The target was a DUF2493 domain-containing protein. Its binding site centered on a strand near the C-terminus, together with the neighboring helices, loops and N-terminus.

Target sequence: MKVIIAGGRDFQDYDTLKLKCNFTLSKSIDVEVVSGTCKGVDLLGERYAKEKDYPVKQFPADWSKGKSAGPIRNKQMAEYADGLIAFWDGKSKGTKNMIDLALSKGLKVQVYNY

Starting antibody Fv: VH: QVQLVQSGAEVKKPGASVKVSCKASGYTITLFFMHWVRQAPGQGLEWMGRIFPLIDYTKYAPRLQDRVTMTRDTSTSTVYMELSSLRSEDTAVYYCARMGFHYEDYWGQGTTVTVSS VL: DVVMTQSPLSLPVTLGQPASISCKSSQSLLFGGGPNDLNWFQQRPGQSPRRLIYYGSKRASGVPDRFSGSGSGTDFTLKISRVEAEDVGVYYCMQDYKHGETFGQGTRLEIK

A model of the two together, with the target as the first chain:
Amino acid sequence: MKVIIAGGRDFQDYDTLKLKCNFTLSKSIDVEVVSGTCKGVDLLGERYAKEKDYPVKQFPADWSKGKSAGPIRNKQMAEYADGLIAFWDGKSKGTKNMIDLALSKGLKVQVYNY
Amino acid sequence: QVQLVQSGAEVKKPGASVKVSCKASGYTITLFFMHWVRQAPGQGLEWMGRIFPLIDYTKYAPRLQDRVTMTRDTSTSTVYMELSSLRSEDTAVYYCARMGFHYEDYWGQGTTVTVSS
Amino acid sequence: DVVMTQSPLSLPVTLGQPASISCKSSQSLLFGGGPNDLNWFQQRPGQSPRRLIYYGSKRASGVPDRFSGSGSGTDFTLKISRVEAEDVGVYYCMQDYKHGETFGQGTRLEIK
């Protein structure tokens, strides 16, 4: 199960992230965490993976490509992964882009609001 | 606990439309897919489609996509399935079901729709 | 779309004997080099469907260990090691590998 853990850059609640990821992944096997390497949820997802001894696959954005760097990286993640766990404030456009791409690629999707 | 309660049985004439509701309690409906599955009398299960209520995302079975519409009202924790241009072969029990990749499913009680002239 | 084909469609079984149901998909259900996106459902008379198996072989919560799933790619099998009276019903395989889901035609299990 290659799972993207993505969301807001202002999200700092690791305990909530851990509880929600434990619930959502409770029946998943061979978990690999896919990270966009941003602050907030992405880095907390990497911490979660380390604590669970799950491998991590990183997809950093190439910011030399300007405004499209984030969406390009998100598309690469959606093409690689099997699922998405998103932590979304209901407003972040970057997180919405990740959710939209995951749905369009037929990934398994779970979203948690904060 | 999680509960899905569907609207009551309906009798319709050919060419009409039907809209079945599914009211959820015990969880936040915006965060999970809701599926619709129907079963004609004596027949197997047919997946009709799914909605992700947080955003305007639906996926319909190709055989039904011209006639089915799924919507939501998050303020009442309700999803809807509307089937138009009804035919006698649309006579079935219609189920809503919460299904996801944590594989803890919840099913509504079913709604009987009868299409007869 | 992915077509799911079950056999047999009718399965009379003596109580306490094993039962086996085959499901074939028109495409491989193996995603990401990992588990198969193949599920088994049971529908008892007058009841809503219940998931028995996910990922081809994993039992859902509360499912007795006499139910087992096997197979990979396109060919899958549900087995009941010892059929009990409460196992009467219709069994469906279902794929959720691509956009949309598809059920097999169903296998009616009856006690003879």

All structures and binding outcomes here were predictions from computer-built interfaces, not measurements. HC and LC mark the binder's heavy and light chains, and numbering runs sequentially along each chain.

## Round 1: HC Ile55Val and Phe101Arg

The mutations were HC Ile55Val and Phe101Arg, and the predicted hold on the target was far looser. HC Ile55 had touched target Leu103, while HC Phe101, in CDR-H3, had nestled among target Met1, Thr24, Lys108, Val109 and Gln110. The variant could not be placed reliably. A positive charge near target Lys108 was a plausible problem, though neither mutation was tested alone.

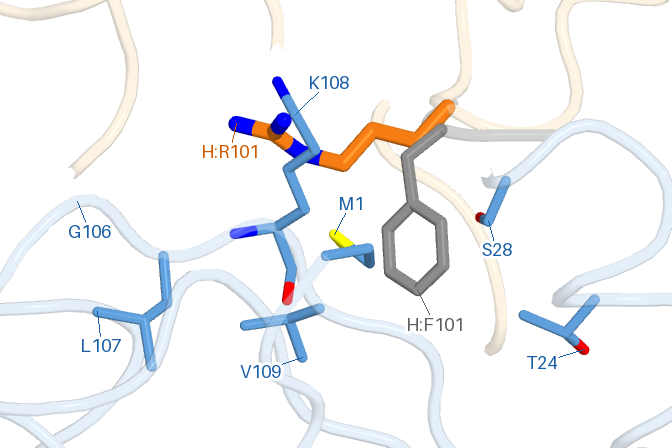
HC Phe101Arg overlaid on the earlier pose near target Met1, Thr24 and Lys108, with the old side chain gray, the new one orange and target residues blue. Throughout, dashed lines are the polar contacts of just the one model drawn; only those that persist from model to model count as bonds in the text.

## Round 2: LC Tyr54Gln

Judged against the working design, LC Tyr54Gln conferred greatly diminished predicted binding. This framework tyrosine had rested against target Lys27. No dependable pose emerged, but a neutral amide may have been a poor substitute for a ring lying along the lysine.

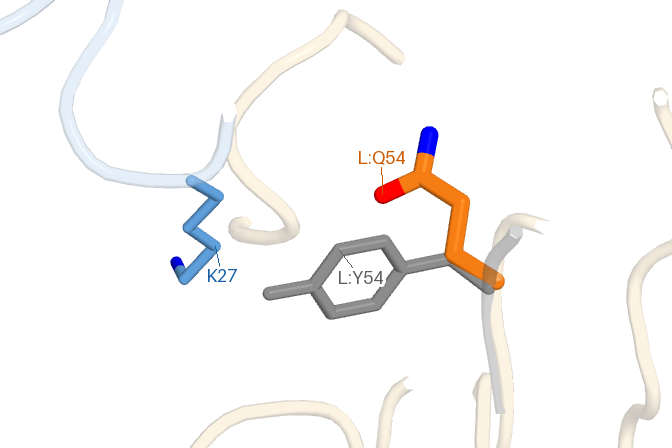
LC Tyr54Gln overlaid on the earlier pose beside target Lys27.

## Round 3: HC Leu31Met and Phe101Asp

HC Leu31Met with Phe101Asp rendered the binder far less potent in predicted binding. HC Leu31 had touched target Val111 and Tyr112, its backbone hydrogen-bonding to Gln110. The new contacts were uncertain. Methionine was the conservative change, so suspicion fell more on exchanging a well-packed ring for a small, charged group.

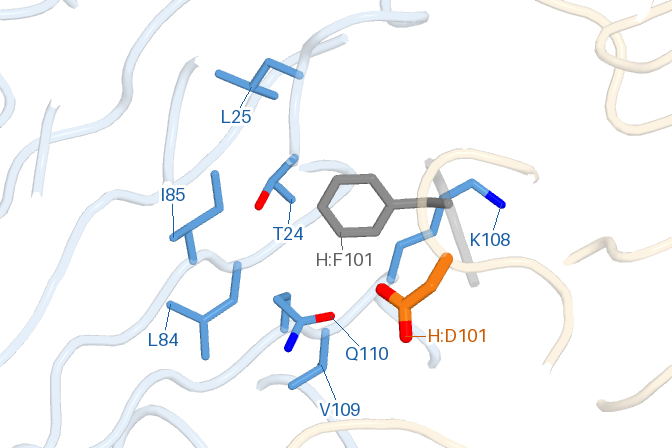
HC Phe101Asp overlaid on the earlier pose near target Thr24, Lys108 and Gln110.

## Round 4: HC Leu54Gly and Tyr57Arg

HC Leu54Gly with Tyr57Arg was predicted to be highly detrimental to binding relative to the working design. In CDR-H2, HC Leu54 had covered target Trp88 and Val111, and HC Tyr57 had covered target Leu103. The variant's placement was unresolved, but removing one side chain and charging the other probably suited this hydrophobic patch poorly.

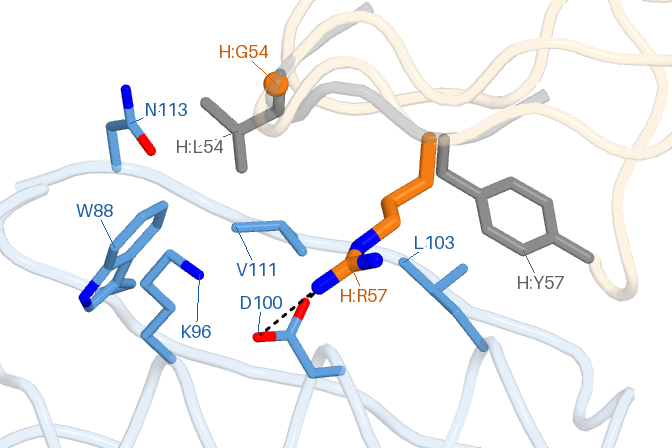
HC Leu54Gly and Tyr57Arg with target Trp88, Leu103 and Val111.

## Round 5: HC Phe52Ile and LC Gly32Arg

In the presence of HC Phe52Ile and LC Gly32Arg, modelled binding appeared diminished. HC Phe52 had lain against target Val109 and Val111, and the LC Gly32 backbone had hydrogen-bonded to target Lys2. Without a trustworthy pose, lost aromatic packing and crowding by arginine both remained possible causes.

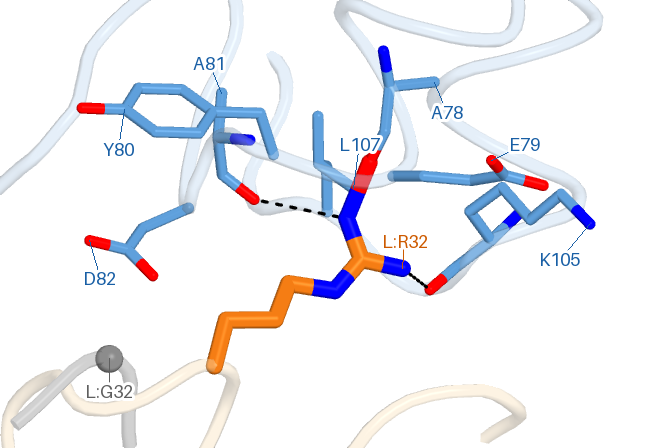
LC Gly32Arg near target Glu79, Tyr80 and Asp82.

## Round 6: HC Leu31Asp

HC Leu31Asp: a far better predicted binder, which replaced the start as the working design. This CDR-H1 residue kept its backbone bond to target Gln110 and its contact with Tyr112, let go of Val111, and gained a hydrogen bond to the Asn113 backbone. A polar group able to bond to the strand may have suited the spot better than leucine.

Elsewhere, HC Phe32, HC Leu54 and LC Lys98 picked up target Phe23, Asn113 and Gly106, respectively. HC Ile55 left target Leu103, and target Lys27 lost its hydrogen bond with HC His102 and its salt bridge with HC Glu104.

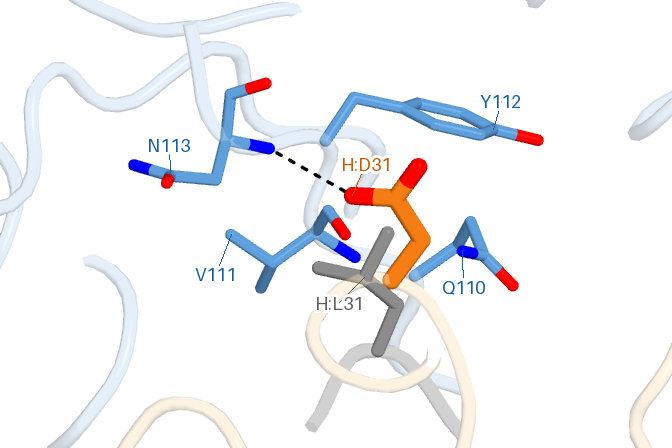
HC Leu31Asp beside target Gln110 through Asn113.

## Round 7: HC Thr30Ser and Phe101Asp

The mutations were HC Thr30Ser and Phe101Asp, and the computed hold was much looser. HC Thr30 had only grazed target Val111, whereas HC Phe101 had been extensively packed. As in round 3, no reliable pose emerged, and the shared Phe101Asp was the likelier cause.

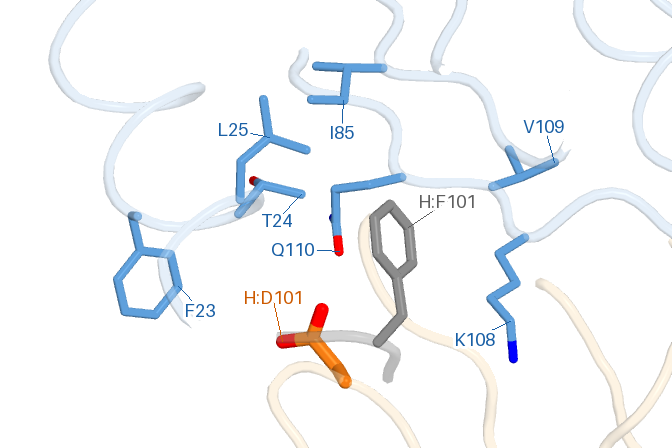
HC Phe101Asp among target Phe23, Thr24, Lys108 and Gln110.

## Round 8: LC Tyr54Phe

Judged against the working design, LC Tyr54Phe conferred diminished predicted binding. Both rings leaned on target Lys27, so the contacts did not explain the drop. The hydroxyl may have helped near the lysine's charge, although glutamine's result suggested that polarity alone was insufficient.

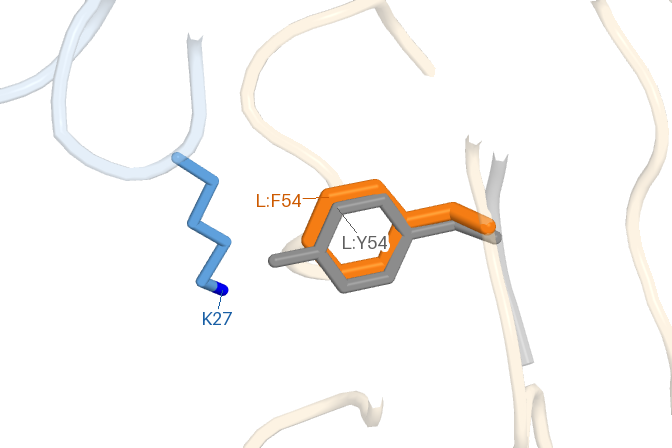
LC Tyr54Phe next to target Lys27.

## Round 9: HC Asp31Pro

HC Asp31Pro rendered the binder much less potent in modelled binding. The backbone bond to target Gln110 survived, but the Tyr112 contact and Asn113 hydrogen bond disappeared. HC Phe32 and Glu104 also lost target Phe23, while HC His102 regained its backbone bond to target Lys27. Proline has no polar side chain, and its rigidity may also have disturbed the loop.

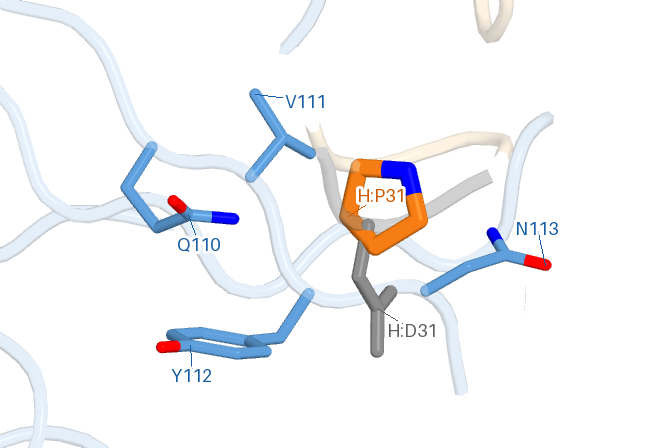
HC Asp31Pro beside target Gln110, Tyr112 and Asn113.

## Round 10: LC Lys98Tyr

LC Lys98Tyr was expected to be strongly detrimental to binding relative to the working design. This CDR-L3 lysine had touched target Gly106. A stiff ring might have fitted that loop less easily than a flexible chain, but the variant's pose was too uncertain to tell.

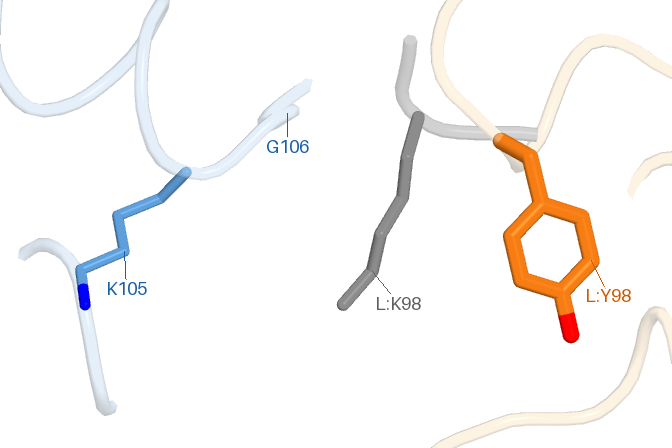
LC Lys98Tyr overlaid on the earlier pose near target Lys105 and Gly106.

## Round 11: HC His102Ser and LC Phe31Asn

With HC His102Ser and LC Phe31Asn present, predicted binding appeared essentially unaffected, and neither was kept. HC Ser102 retained target Phe23 and added Thr24, while LC Asn31 retained target Asp82 but lost Lys108. HC Phe101 traded target Met1 for Leu84 and Ile85, and HC Glu104 recovered its salt bridge to target Lys27. Gains and losses may have cancelled.

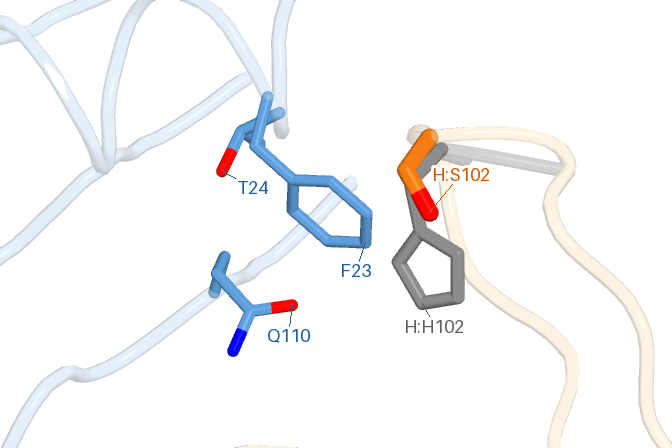
HC His102Ser with target Phe23, Thr24 and Gln110.

## Round 12: HC Ile55Trp

HC Ile55Trp: no appreciable change in predicted binding, so the working design stood. Isoleucine had by now settled against target Trp88. Tryptophan kept that contact and reached target Lys96, Ile99, Leu103 and Val111, while HC Leu54 lost Val111. The contacts did not make clear why the broader footprint brought no benefit.

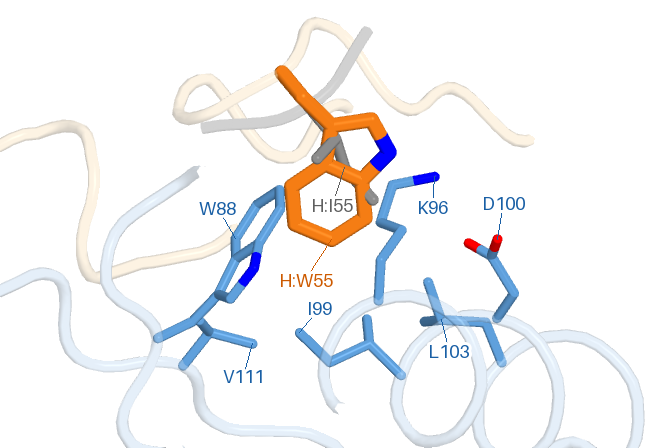
HC Ile55Trp among target Trp88, Lys96, Ile99, Leu103 and Val111.

## Round 13: HC Phe33Trp and LC His99Gly

The mutations were HC Phe33Trp and LC His99Gly, and the predicted hold was tighter. Both joined the working design. HC Phe33 had been touching target Val109, whereas tryptophan hydrogen-bonded to that residue's backbone and lay against Leu103. Indole offers an NH donor as well as an aromatic face, which plausibly suited a strand bordered by nonpolar side chains.

LC His99 had contacted target Lys105, while glycine merely brushed Gly106. HC Leu54 lost target Trp88, and HC Glu104 lost target Phe23. The gain could not be assigned to either mutation alone.

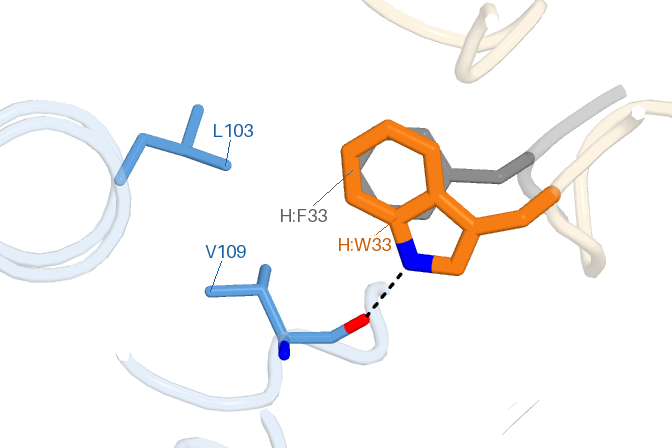
HC Phe33Trp with target Leu103 and Val109.

## Round 14: HC Leu54Arg and Phe101Met

Judged against the working design, HC Leu54Arg with Phe101Met conferred sharply diminished computed binding. HC Leu54 had contacted target Val111 and Asn113, and HC Phe101 had contacted target Thr24 and Lys108 through Gln110. No convincing pose resulted. Charge beside the valine, loss of the flat ring, or both could have been responsible.

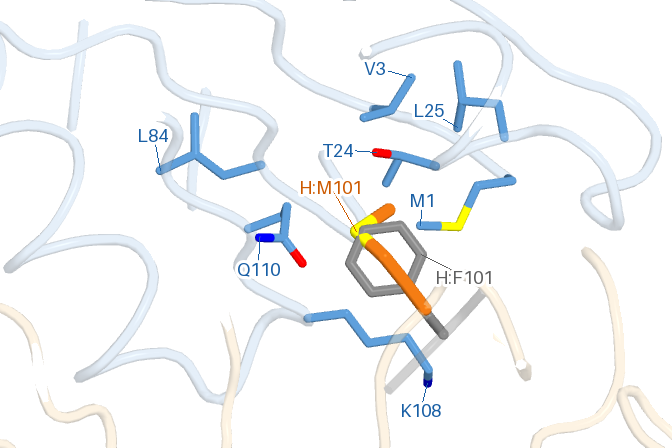
HC Phe101Met near target Met1, Thr24, Lys108 and Gln110.

## Round 15: LC Phe31Arg and Tyr54Asp

LC Phe31Arg with Tyr54Asp rendered the binder more potent in predicted binding, and both were kept. LC Asp54 preserved the contact with target Lys27 and added a salt bridge, which neither glutamine nor phenylalanine could offer. LC Arg31 stayed against target Asp82 and hydrogen-bonded to the Gly106 backbone, though it sat near the like-charged Lys108.

HC His102 gained target Gln110 and LC Lys58 gained target Lys27, while HC Asp31 and Phe32 lost target Tyr112 and Phe23, respectively. The pair's new polar interactions probably outweighed these costs, but their separate shares were unknown.

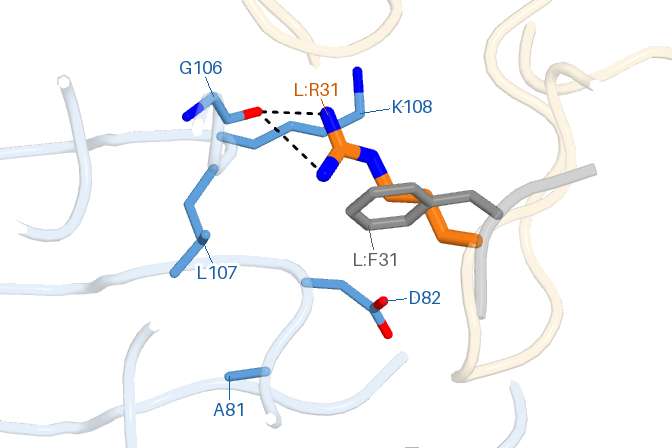
LC Phe31Arg near target Asp82, Gly106 and Lys108.

## What the predictions favored

The top-ranked variant came from round 15 and was predicted to bind far better than the start. It carried HC Leu31Asp and Phe33Trp with LC Phe31Arg, Tyr54Asp and His99Gly.

Final sequence: VH: QVQLVQSGAEVKKPGASVKVSCKASGYTITDFWMHWVRQAPGQGLEWMGRIFPLIDYTKYAPRLQDRVTMTRDTSTSTVYMELSSLRSEDTAVYYCARMGFHYEDYWGQGTTVTVSS VL: DVVMTQSPLSLPVTLGQPASISCKSSQSLLRGGGPNDLNWFQQRPGQSPRRLIDYGSKRASGVPDRFSGSGSGTDFTLKISRVEAEDVGVYYCMQDYKGGETFGQGTRLEIK

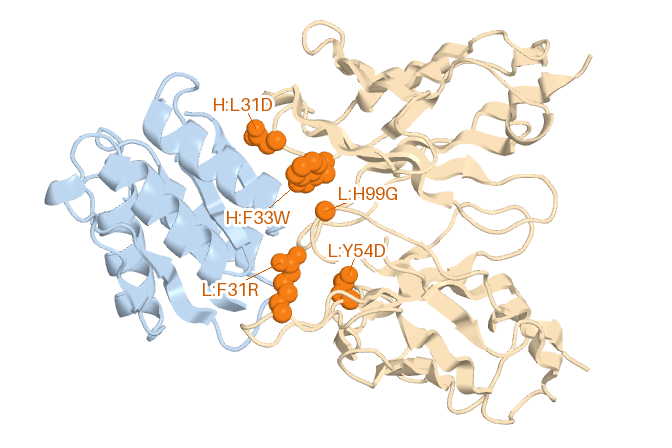
The final complex, with the target pale blue, the binder pale orange and side chains differing from the start as orange spheres.

Along the target strand, the predictions favored hydrogen bonding surrounded by hydrophobic packing. Aspartate at HC 31 was the only gain shown in isolation, although only its backbone bond to target Gln110 persisted in the final model. HC Trp33, introduced alongside LC Gly99, bonded to target Val109 and shared Leu103 with HC Tyr57. HC Phe52 and Leu54 covered target Val111, and HC Phe101 sat among target Thr24, Lys108 and Gln110.

On the light chain, they favored complementary charges: LC Asp37 and Asp96 facing target Lys108, and, as a pair, LC Asp54 facing target Lys27 with LC Arg31 near target Asp82.

They disfavored proline at HC 31, tyrosine at LC 98, and glutamine or phenylalanine at LC 54. Every variant replacing HC Phe101 or Leu54 fared far worse, though always with a second mutation present, and extra bulk at HC 55 brought no predicted gain.